# Mutating an antibody against a TusA family sulfurtransferase

The target is a TusA family sulfurtransferase from the Terrabacteria group, or possibly one domain of it: MTGPSAPAAVLDNRSAPCAIGLIRAAERVRALAPGQELEVLSRDRFAPYEVPLWAERDGHALLAQERTGLWPRRYWRFRIRRG

The starting binder is an antibody Fv: VH: QVQLPESGPRLVKPSETLSLTCSVSGESSSSSFDILTWIRQHPGKGLEWIGNILSNGLATYSPSLKTRLTISIDTSKNQFYLRLNSATAADTAVYYCARIVWSYDSSSGYKQDEHVWGQGTTVTVSS VL: DIVMTQSPLSLPVTPGEPASISCRSSQSLLDDYGDFSLDWYLQKPGQSPQLLIYLGSNRFSGVPDRFSGSGSGTYFTLKISRVEAEDVGVYYCMQTDDAPYTFGQGTKVEIK

This is the structural model for those sequences.
Amino acid sequence: MTGPSAPAAVLDNRSAPCAIGLIRAAERVRALAPGQELEVLSRDRFAPYEVPLWAERDGHALLAQERTGLWPRRYWRFRIRRG
Amino acid sequence: QVQLPESGPRLVKPSETLSLTCSVSGESSSSSFDILTWIRQHPGKGLEWIGNILSNGLATYSPSLKTRLTISIDTSKNQFYLRLNSATAADTAVYYCARIVWSYDSSSGYKQDEHVWGQGTTVTVSS
Amino acid sequence: DIVMTQSPLSLPVTPGEPASISCRSSQSLLDDYGDFSLDWYLQKPGQSPQLLIYLGSNRFSGVPDRFSGSGSGTYFTLKISRVEAEDVGVYYCMQTDDAPYTFGQGTKVEIK
């Protein structure tokens, strides 16, 4: 049983440009059942714009978005619920 | 030439709400996205970023203003809005809206397709 | 907050000669992918700011090639290879790496 914040999958895109990372995210979220959560990690400066817009466009919910980690290794963390 | 008209009251009393509207052309493609932004310029001073909003309503705010600030969007009217509660004299400034359109191309990466600012609206907070 | 410090604050220029403006950030704007989140703007007298350079070195559409941006880490330079009379105004750098996004204090460029 996952806790209230435990995702069904984690996709680490911290080494990829956001556009490439979104292709991976779309493939990965299709493997989940509706209501399951995907966590996406990214260092791309465009992630806080592109990930939320992609989630809405493809019918998913953005549950959380934060910039975390310690400087200079900070990154974005997104939680997406498959719609 | 200014492409983004701003509108709203030019004189605001202290403690009241400052409200501005920016009208934009609201087209986005699947390969591009808009960042809709509010910026202000205090008298005789430089520029201050206030916040931005995406077409899906997700907004990001300057921490110094966040407790008083709401940015919202109405895509059916091609407008986005600034609301700043509890105005003080420190909020006197020229307020600009801006639209930044980014796109991604596989051969050249991210590029700004459009970057346009409104002409600016002077707001004075005074009794 | 990331502090952006411009130098000089006032820059008198002679048309036809080169000019250079620097901007320093209180922390690195270089991301892990080799881009840096710095823009340059010109605000001509009586006008709204206009974008010159984005992502450190990309000229925005319509900006003359006499403008170029460069930098590394925390130090950035805007160069004008040959100043023209229309280049007068206040130049700002802006970081877009971490909110709140912040501007330098401006460099006033004027004909001497």
């Amino acid at each position: 049983m996952t806790g209230p914040s435990a995702p069904a999958a984690v996709l680490d895109n911290r080494s990829a440009p956001c556009a490439i990372g979104l292709i991976r995210a779309a493939e990965r979220v299709r493997a989940l059942a509706p209501g399951q959560e995907l966590e996406v990690l990214s260092r791309d400066r465009f992630a806080p714009y592109e990930v939320p817009l992609w989630a809405e466009r493809d019918g998913h919910a953005l549950l959380a978005q934060e910039r975390t980690g310690l400087w200079p290794r900070r990154y974005w963390r997104f939680r997406i619920r498959r719609g | 030439q200014v492409q983004l008209p701003e509108s709203g009251p030019r004189l605001v009393k202290p403690s009241e709400t400052l409200s501005l509207t920016c009208s934009v052309s609201g087209e986005s493609s699947s390969s591009s996205f808009d960042i809709l932004t509010w910026i202000r310029q205090h008298p005789g001073k430089g520029l201050e970023w206030i916040g931005n909003i995406l077409s899906n309503g997700l907004a990001t705010y300057s921490p110094s203003l966040k407790t008083r600030l709401t940015i919202s969007i109405d895509t059916s009217k091609n407008q986005f809005y600034l609301r700043l509660n509890s105005a003080t004299a420190a909020d006197t400034a020229v307020y600009y809206c801006a639209r930044i359109v980014w796109s991604y191309d596989s051969s050249s990466g991210y590029k700004q397709d459009e970057h346009v600012w409104g002409q600016g609206t002077t707001v004075t907070v005074s009794s | 907050d990331i502090v952006m410090t411009q130098s000089p604050l006032s820059l008198p220029v002679t048309p036809g000669e080169p000019a250079s403006i620097s901007c320093r950030s209180s922390q690195s704007l270089l991301d892990d992918y080799g881009d840096f989140s710095l823009d340059w703007y010109l605000q001509k007298p009586g006008q709204s700011p206009q974008l010159l350079i984005y992502l450190g070195s990309n000229r925005f559409s319509g900006v003359p090639d006499r403008f170029s941006g460069s930098g590394s880490g925390t130090y950035f330079t805007l160069k004008i290879s040959r100043v023209e009379a229309e280049d007068v105004g206040v130049y700002y750098c802006m970081q877009t790496d971490d909110a709140p996004y912040t501007f330098g204090q401006g460099t006033k460029v004027e004909i001497k």

The site combines helical target residues, including Y49, E50 and L53, with loops bearing F46 and the basic R43, R45, R67 and R74. The heavy chain mostly meets the helical surface and F46, while the light chain faces the arginines. Numbering is sequential along each chain.

All structures and binding effects here are computed, not measured. Each candidate is made from the best design so far, the parent sequence, and its mutations are kept only if it ranks higher.

## Heavy-chain I100A

What does shrinking this CDR-H3 residue do? Predicted binding is unchanged. Neither isoleucine nor alanine steadily touches the target. Elsewhere, light-chain D32 gains a salt bridge to target R73, while light-chain D98 loses its bridge to target R74.

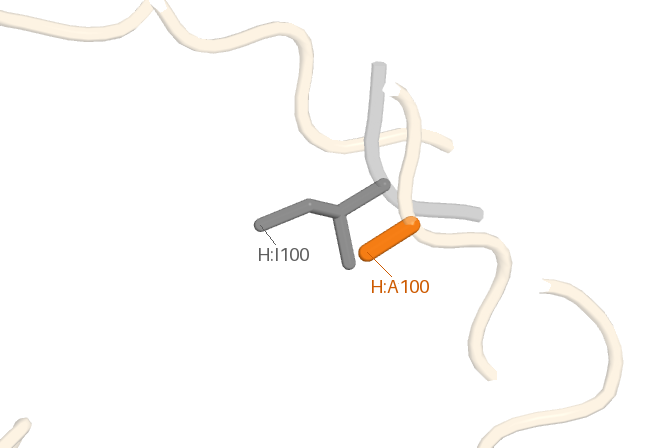
Heavy-chain I100A, old side chain gray and new orange, with no target residue (blue in other close-ups) near enough to draw. Here and below, any dashes link polar atoms that lie close in one sampled model; only those that persist from model to model count as bonds in the text.

## Heavy-chain N56E / light-chain L55Y

How does a new charge fare alongside a new ring? This candidate ranks far lower, and its placement on the target is uncertain. In the parent sequence, heavy-chain N56 hydrogen-bonds to the backbone of target P52 beside target E56, and light-chain L55 rests against target R45. Glutamate cannot donate that bond and may repel its acidic neighbor, while tyrosine may crowd the arginine. Either could be responsible.

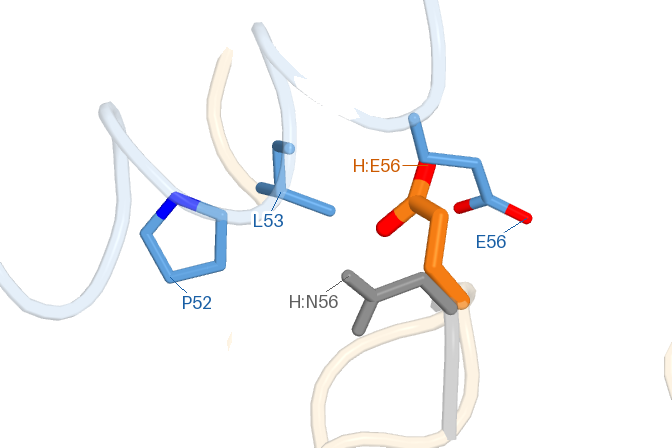
Heavy-chain N56E, laid onto the parent's pose, with target P52, L53 and E56.

## Light-chain Y33D

Can aspartate replace this CDR-L1 tyrosine? Predicted binding stays about level. The ring's contact with target D44 disappears without replacement, suggesting that it contributes little.

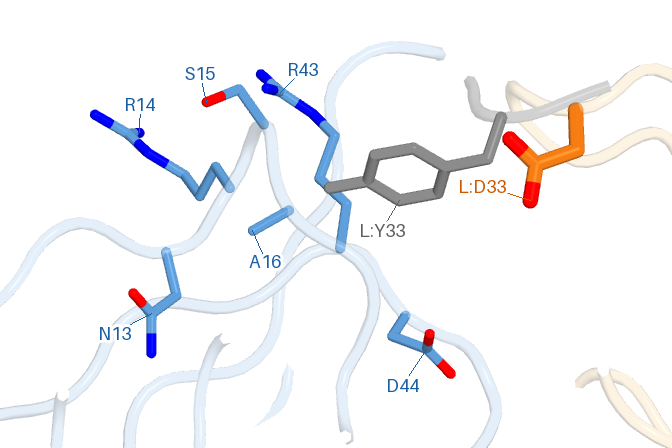
Light-chain Y33D with target R14, S15, A16, R43 and D44.

## Light-chain S57T/Y101F

What comes of adding a methyl and removing a hydroxyl? Predicted binding is improved, and this becomes the parent sequence. Light-chain Y101 hydrogen-bonds to target Y49, whereas phenylalanine only grazes it. Light-chain position 57 stays out of contact, and light-chain D31 now meets target R45. The hydrogen bond appears dispensable, but the contacts do not clearly explain the gain or assign it to either mutation.

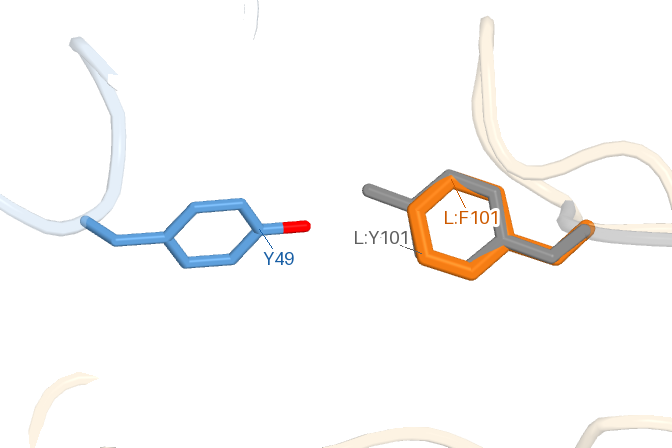
Light-chain Y101F with target Y49.

## Heavy-chain S31T / light-chain Y33F

What do the same substitutions do at these positions? The ranking hardly moves. Light-chain F33 gives up tyrosine's hydrogen bond to target D44 and its contact with F46, but reaches target S15 and A16. Heavy-chain position 31 remains off the interface. The gains and losses may cancel, or simply matter little.

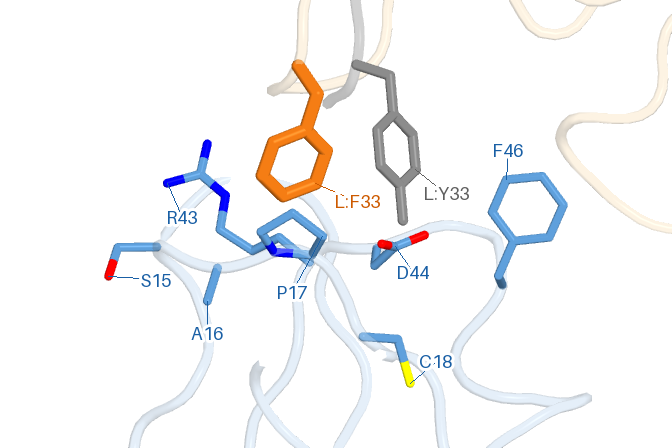
Light-chain Y33F with target S15, A16, P17, D44 and F46.

## Heavy-chain Y110F

Does this CDR-H3 hydroxyl matter? Without it, predicted binding is reduced. Phenylalanine still lies against target F46 but loses tyrosine's packing and hydrogen bond with target E50. Since only the hydroxyl differs, its bond to the carboxylate is probably valuable.

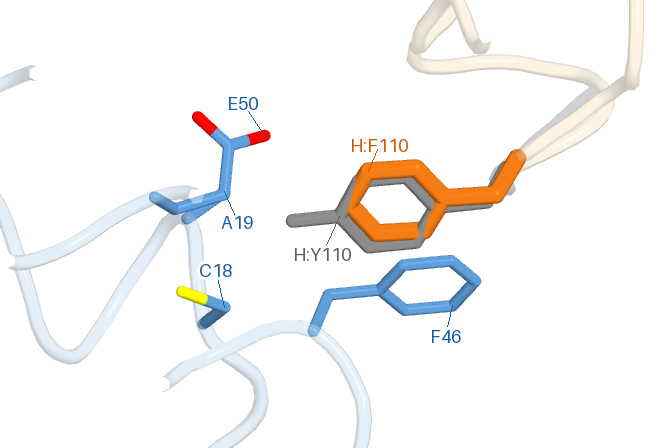
Heavy-chain Y110F with target C18, A19, F46 and E50.

## Light-chain Y33W/T96Y

How do two bulkier side chains fare? They leave predicted binding unchanged. Light-chain W33 touches target A16, P17 and D44 but lacks the hydrogen bond to D44. Light-chain Y96 leans on target R45, replacing threonine's hydrogen bonds. Even with new heavy-chain contacts elsewhere, the bulk brings no net benefit.

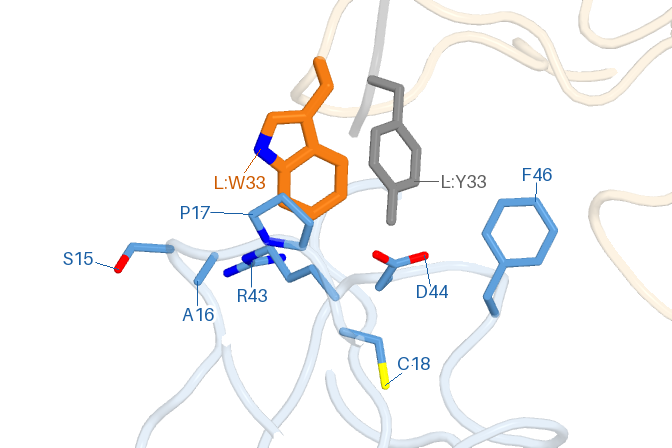
Light-chain Y33W with target A16, P17, D44 and F46.

## Heavy-chain I35L/Y104R

What happens with leucine in CDR-H1 and arginine in CDR-H3? The candidate ranks higher and becomes the parent sequence. Heavy-chain L35 meets target Y49 just as isoleucine does. Heavy-chain R104 keeps tyrosine's contact with target A19 and adds a salt bridge to E50, while light-chain D32 gains one to target R43. Pairing the acidic E50 with a positive charge is a plausible cause, though neither mutation is tested alone.

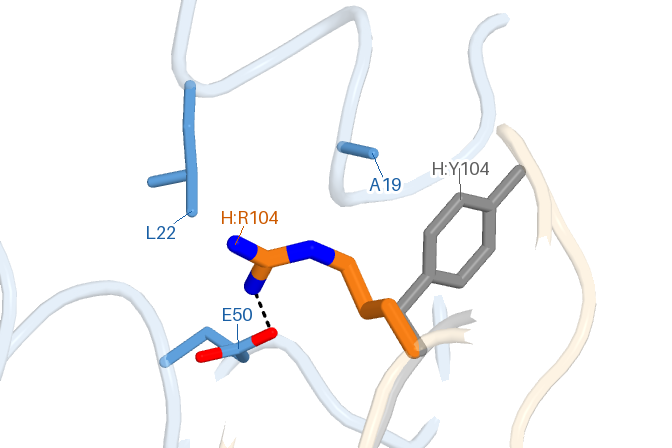
Heavy-chain Y104R with target A19, L22 and E50.

## Heavy-chain S31N / light-chain Y33D

Does the aspartate behave differently here, paired with an asparagine? Predicted binding is again unchanged. Light-chain D33 loses tyrosine's contacts with target P17 and D44 and its hydrogen bond to the A16 backbone. Heavy-chain position 31 still has no steady partner. Both positions look tolerant.

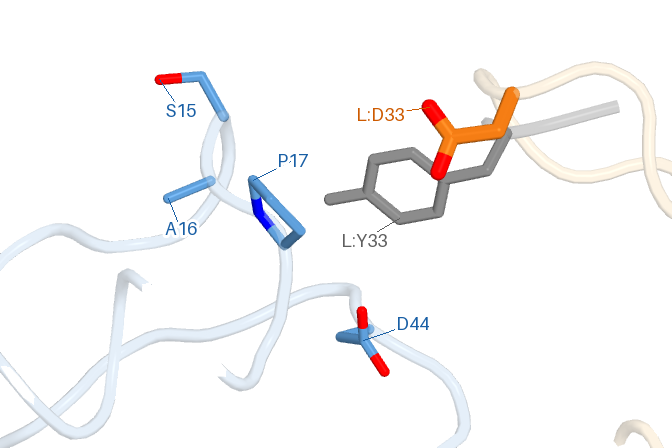
Light-chain Y33D with target S15, A16, P17 and D44.

## Heavy-chain S107D

What does a negative charge do in CDR-H3? This candidate ranks alongside the parent sequence. Serine touches target I20, whereas aspartate only brushes target P17 and A19, neither of which offers a complementary charge.

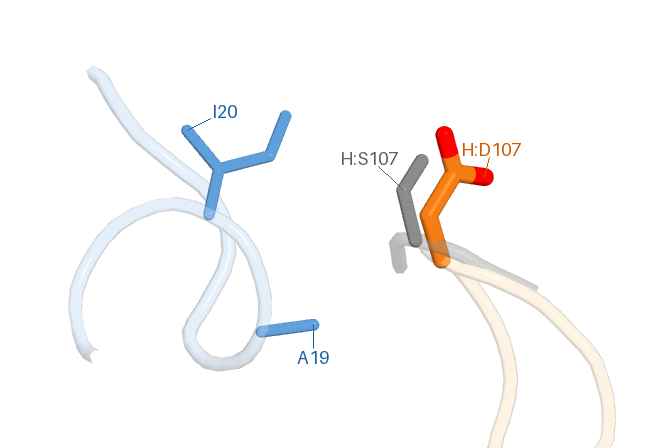
Heavy-chain S107D with target A19 and I20.

## Heavy-chain Y110L / light-chain T96W

What if one chain loses an aromatic residue and the other gains one? Predicted binding is reduced. Light-chain W96 reaches target R45 and F46, where the parent's threonine has no steady contact. Heavy-chain L110 keeps target F46 but loses E50. That echoes heavy-chain Y110F and points to the missing hydrogen bond, although tryptophan may share the blame.

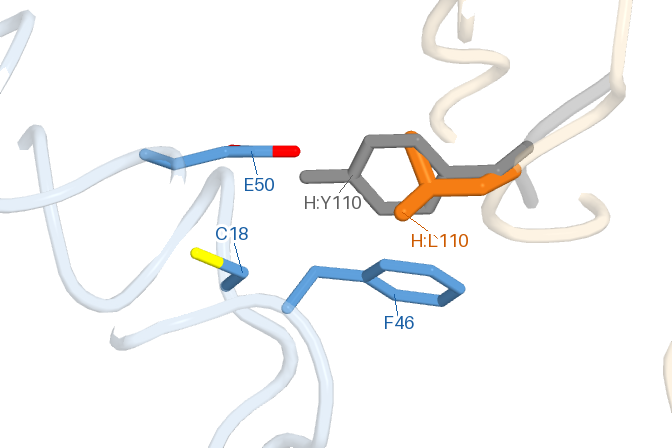
Heavy-chain Y110L with target C18, F46 and E50.

## Light-chain S37K

Does lysine suit this CDR-L1 position? The candidate ranks lower. Serine hydrogen-bonds to target R45, while lysine merely lies against it and brings a positive charge near target R67. The lost bond and the repulsion probably both count.

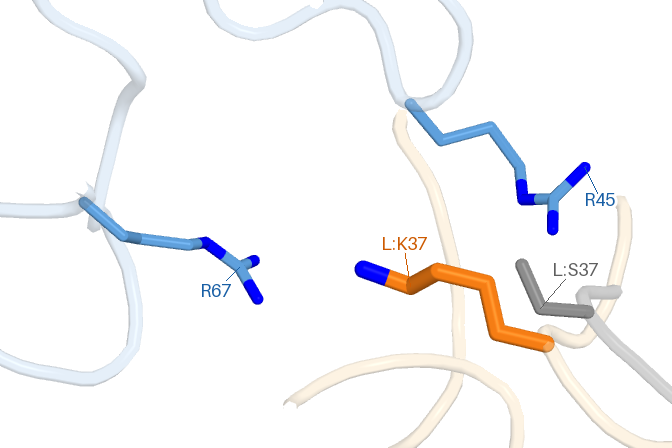
Light-chain S37K with target R45 and R67.

## Light-chain L55I

Does moving a side-chain branch make a difference? Predicted binding holds steady. Isoleucine keeps leucine's contact with target R45 and adds F46, while light-chain Y33 loses target P17. These similarly sized hydrophobic residues seem interchangeable here.

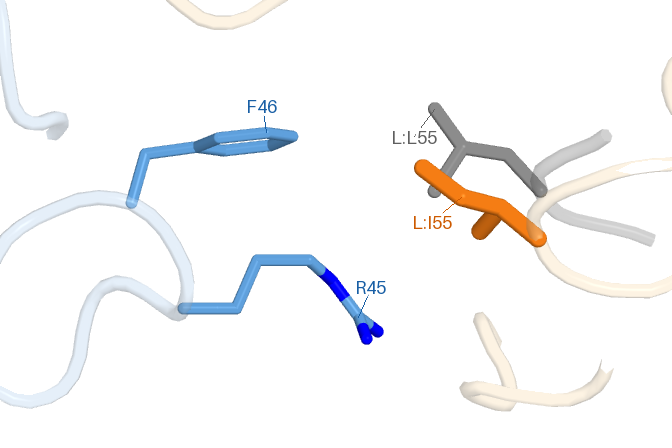
Light-chain L55I with target R45 and F46.

## Light-chain A99E

What does glutamate bring to CDR-L3? Predicted binding is improved, making this the parent sequence. Neither residue steadily touches the target, and light-chain Y33 loses its hydrogen bond to the backbone of target A16, so the contacts do not explain the gain. Longer-range attraction to the target's arginines is one possibility.

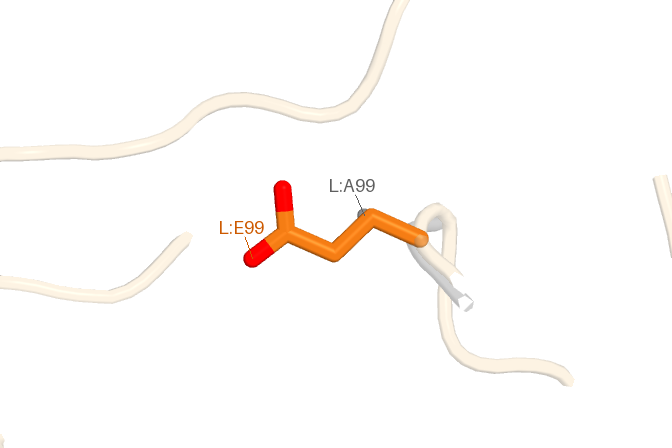
Light-chain A99E, with no target residue near enough to draw.

## Light-chain L55V/D98N

How do a shorter side chain and a neutralized acid fare together? They rank lower. Light-chain D98 forms salt bridges with target R67 and R74, whereas asparagine offers only a hydrogen bond to R67. Light-chain V55 also nearly loses touch with target R45. The missing charge is a likely cause, but looser packing may contribute.

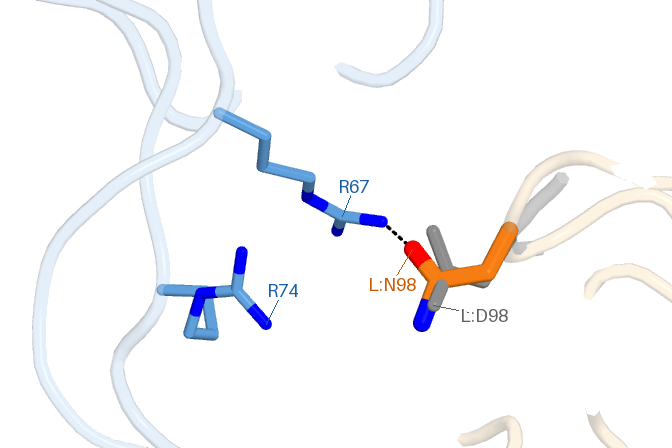
Light-chain D98N with target R67 and R74.

## Heavy-chain I35L/Y104R with light-chain S57T/A99E/Y101F

The best design carries these five mutations, ranks far higher than the start and has a confidently predicted interface: VH: QVQLPESGPRLVKPSETLSLTCSVSGESSSSSFDLLTWIRQHPGKGLEWIGNILSNGLATYSPSLKTRLTISIDTSKNQFYLRLNSATAADTAVYYCARIVWSRDSSSGYKQDEHVWGQGTTVTVSS VL: DIVMTQSPLSLPVTPGEPASISCRSSQSLLDDYGDFSLDWYLQKPGQSPQLLIYLGTNRFSGVPDRFSGSGSGTYFTLKISRVEAEDVGVYYCMQTDDEPFTFGQGTKVEIK

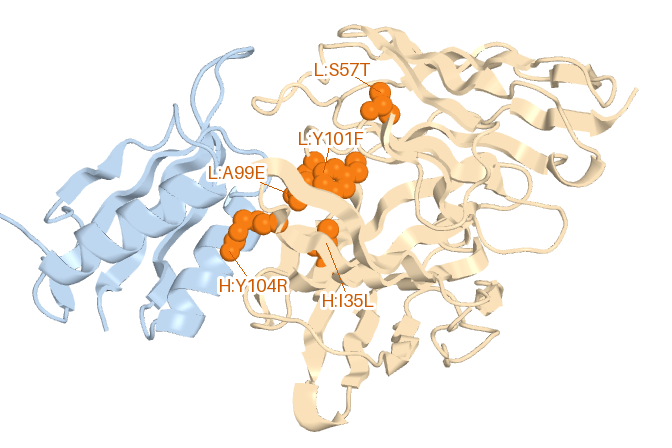
The final complex, target pale blue and binder pale orange, with mutated side chains as orange spheres.

## What this target wants

On the heavy chain, the predictions favor partners for target E50: a hydrogen-bonding tyrosine at 110 and probably arginine at 104. Hydrophobic heavy-chain F33, L35, L54 and W102 cover target F46, Y49 and L53, though of these only position 35 is varied.

On the light chain, they favor side chains that complement arginine: a small hydrogen-bonding serine at 37, leucine or isoleucine at 55, and acids at 98 and 99. Light-chain T57 and F101 are favored as a pair. Light-chain position 33 tolerates varied chemistry despite its contacts.

The predictions argue against removing the heavy-chain Y110 hydroxyl or placing a positive charge at light-chain 37. Paired mutations also warn, less certainly, against glutamate at heavy-chain 56, resizing light-chain L55 and neutralizing light-chain D98.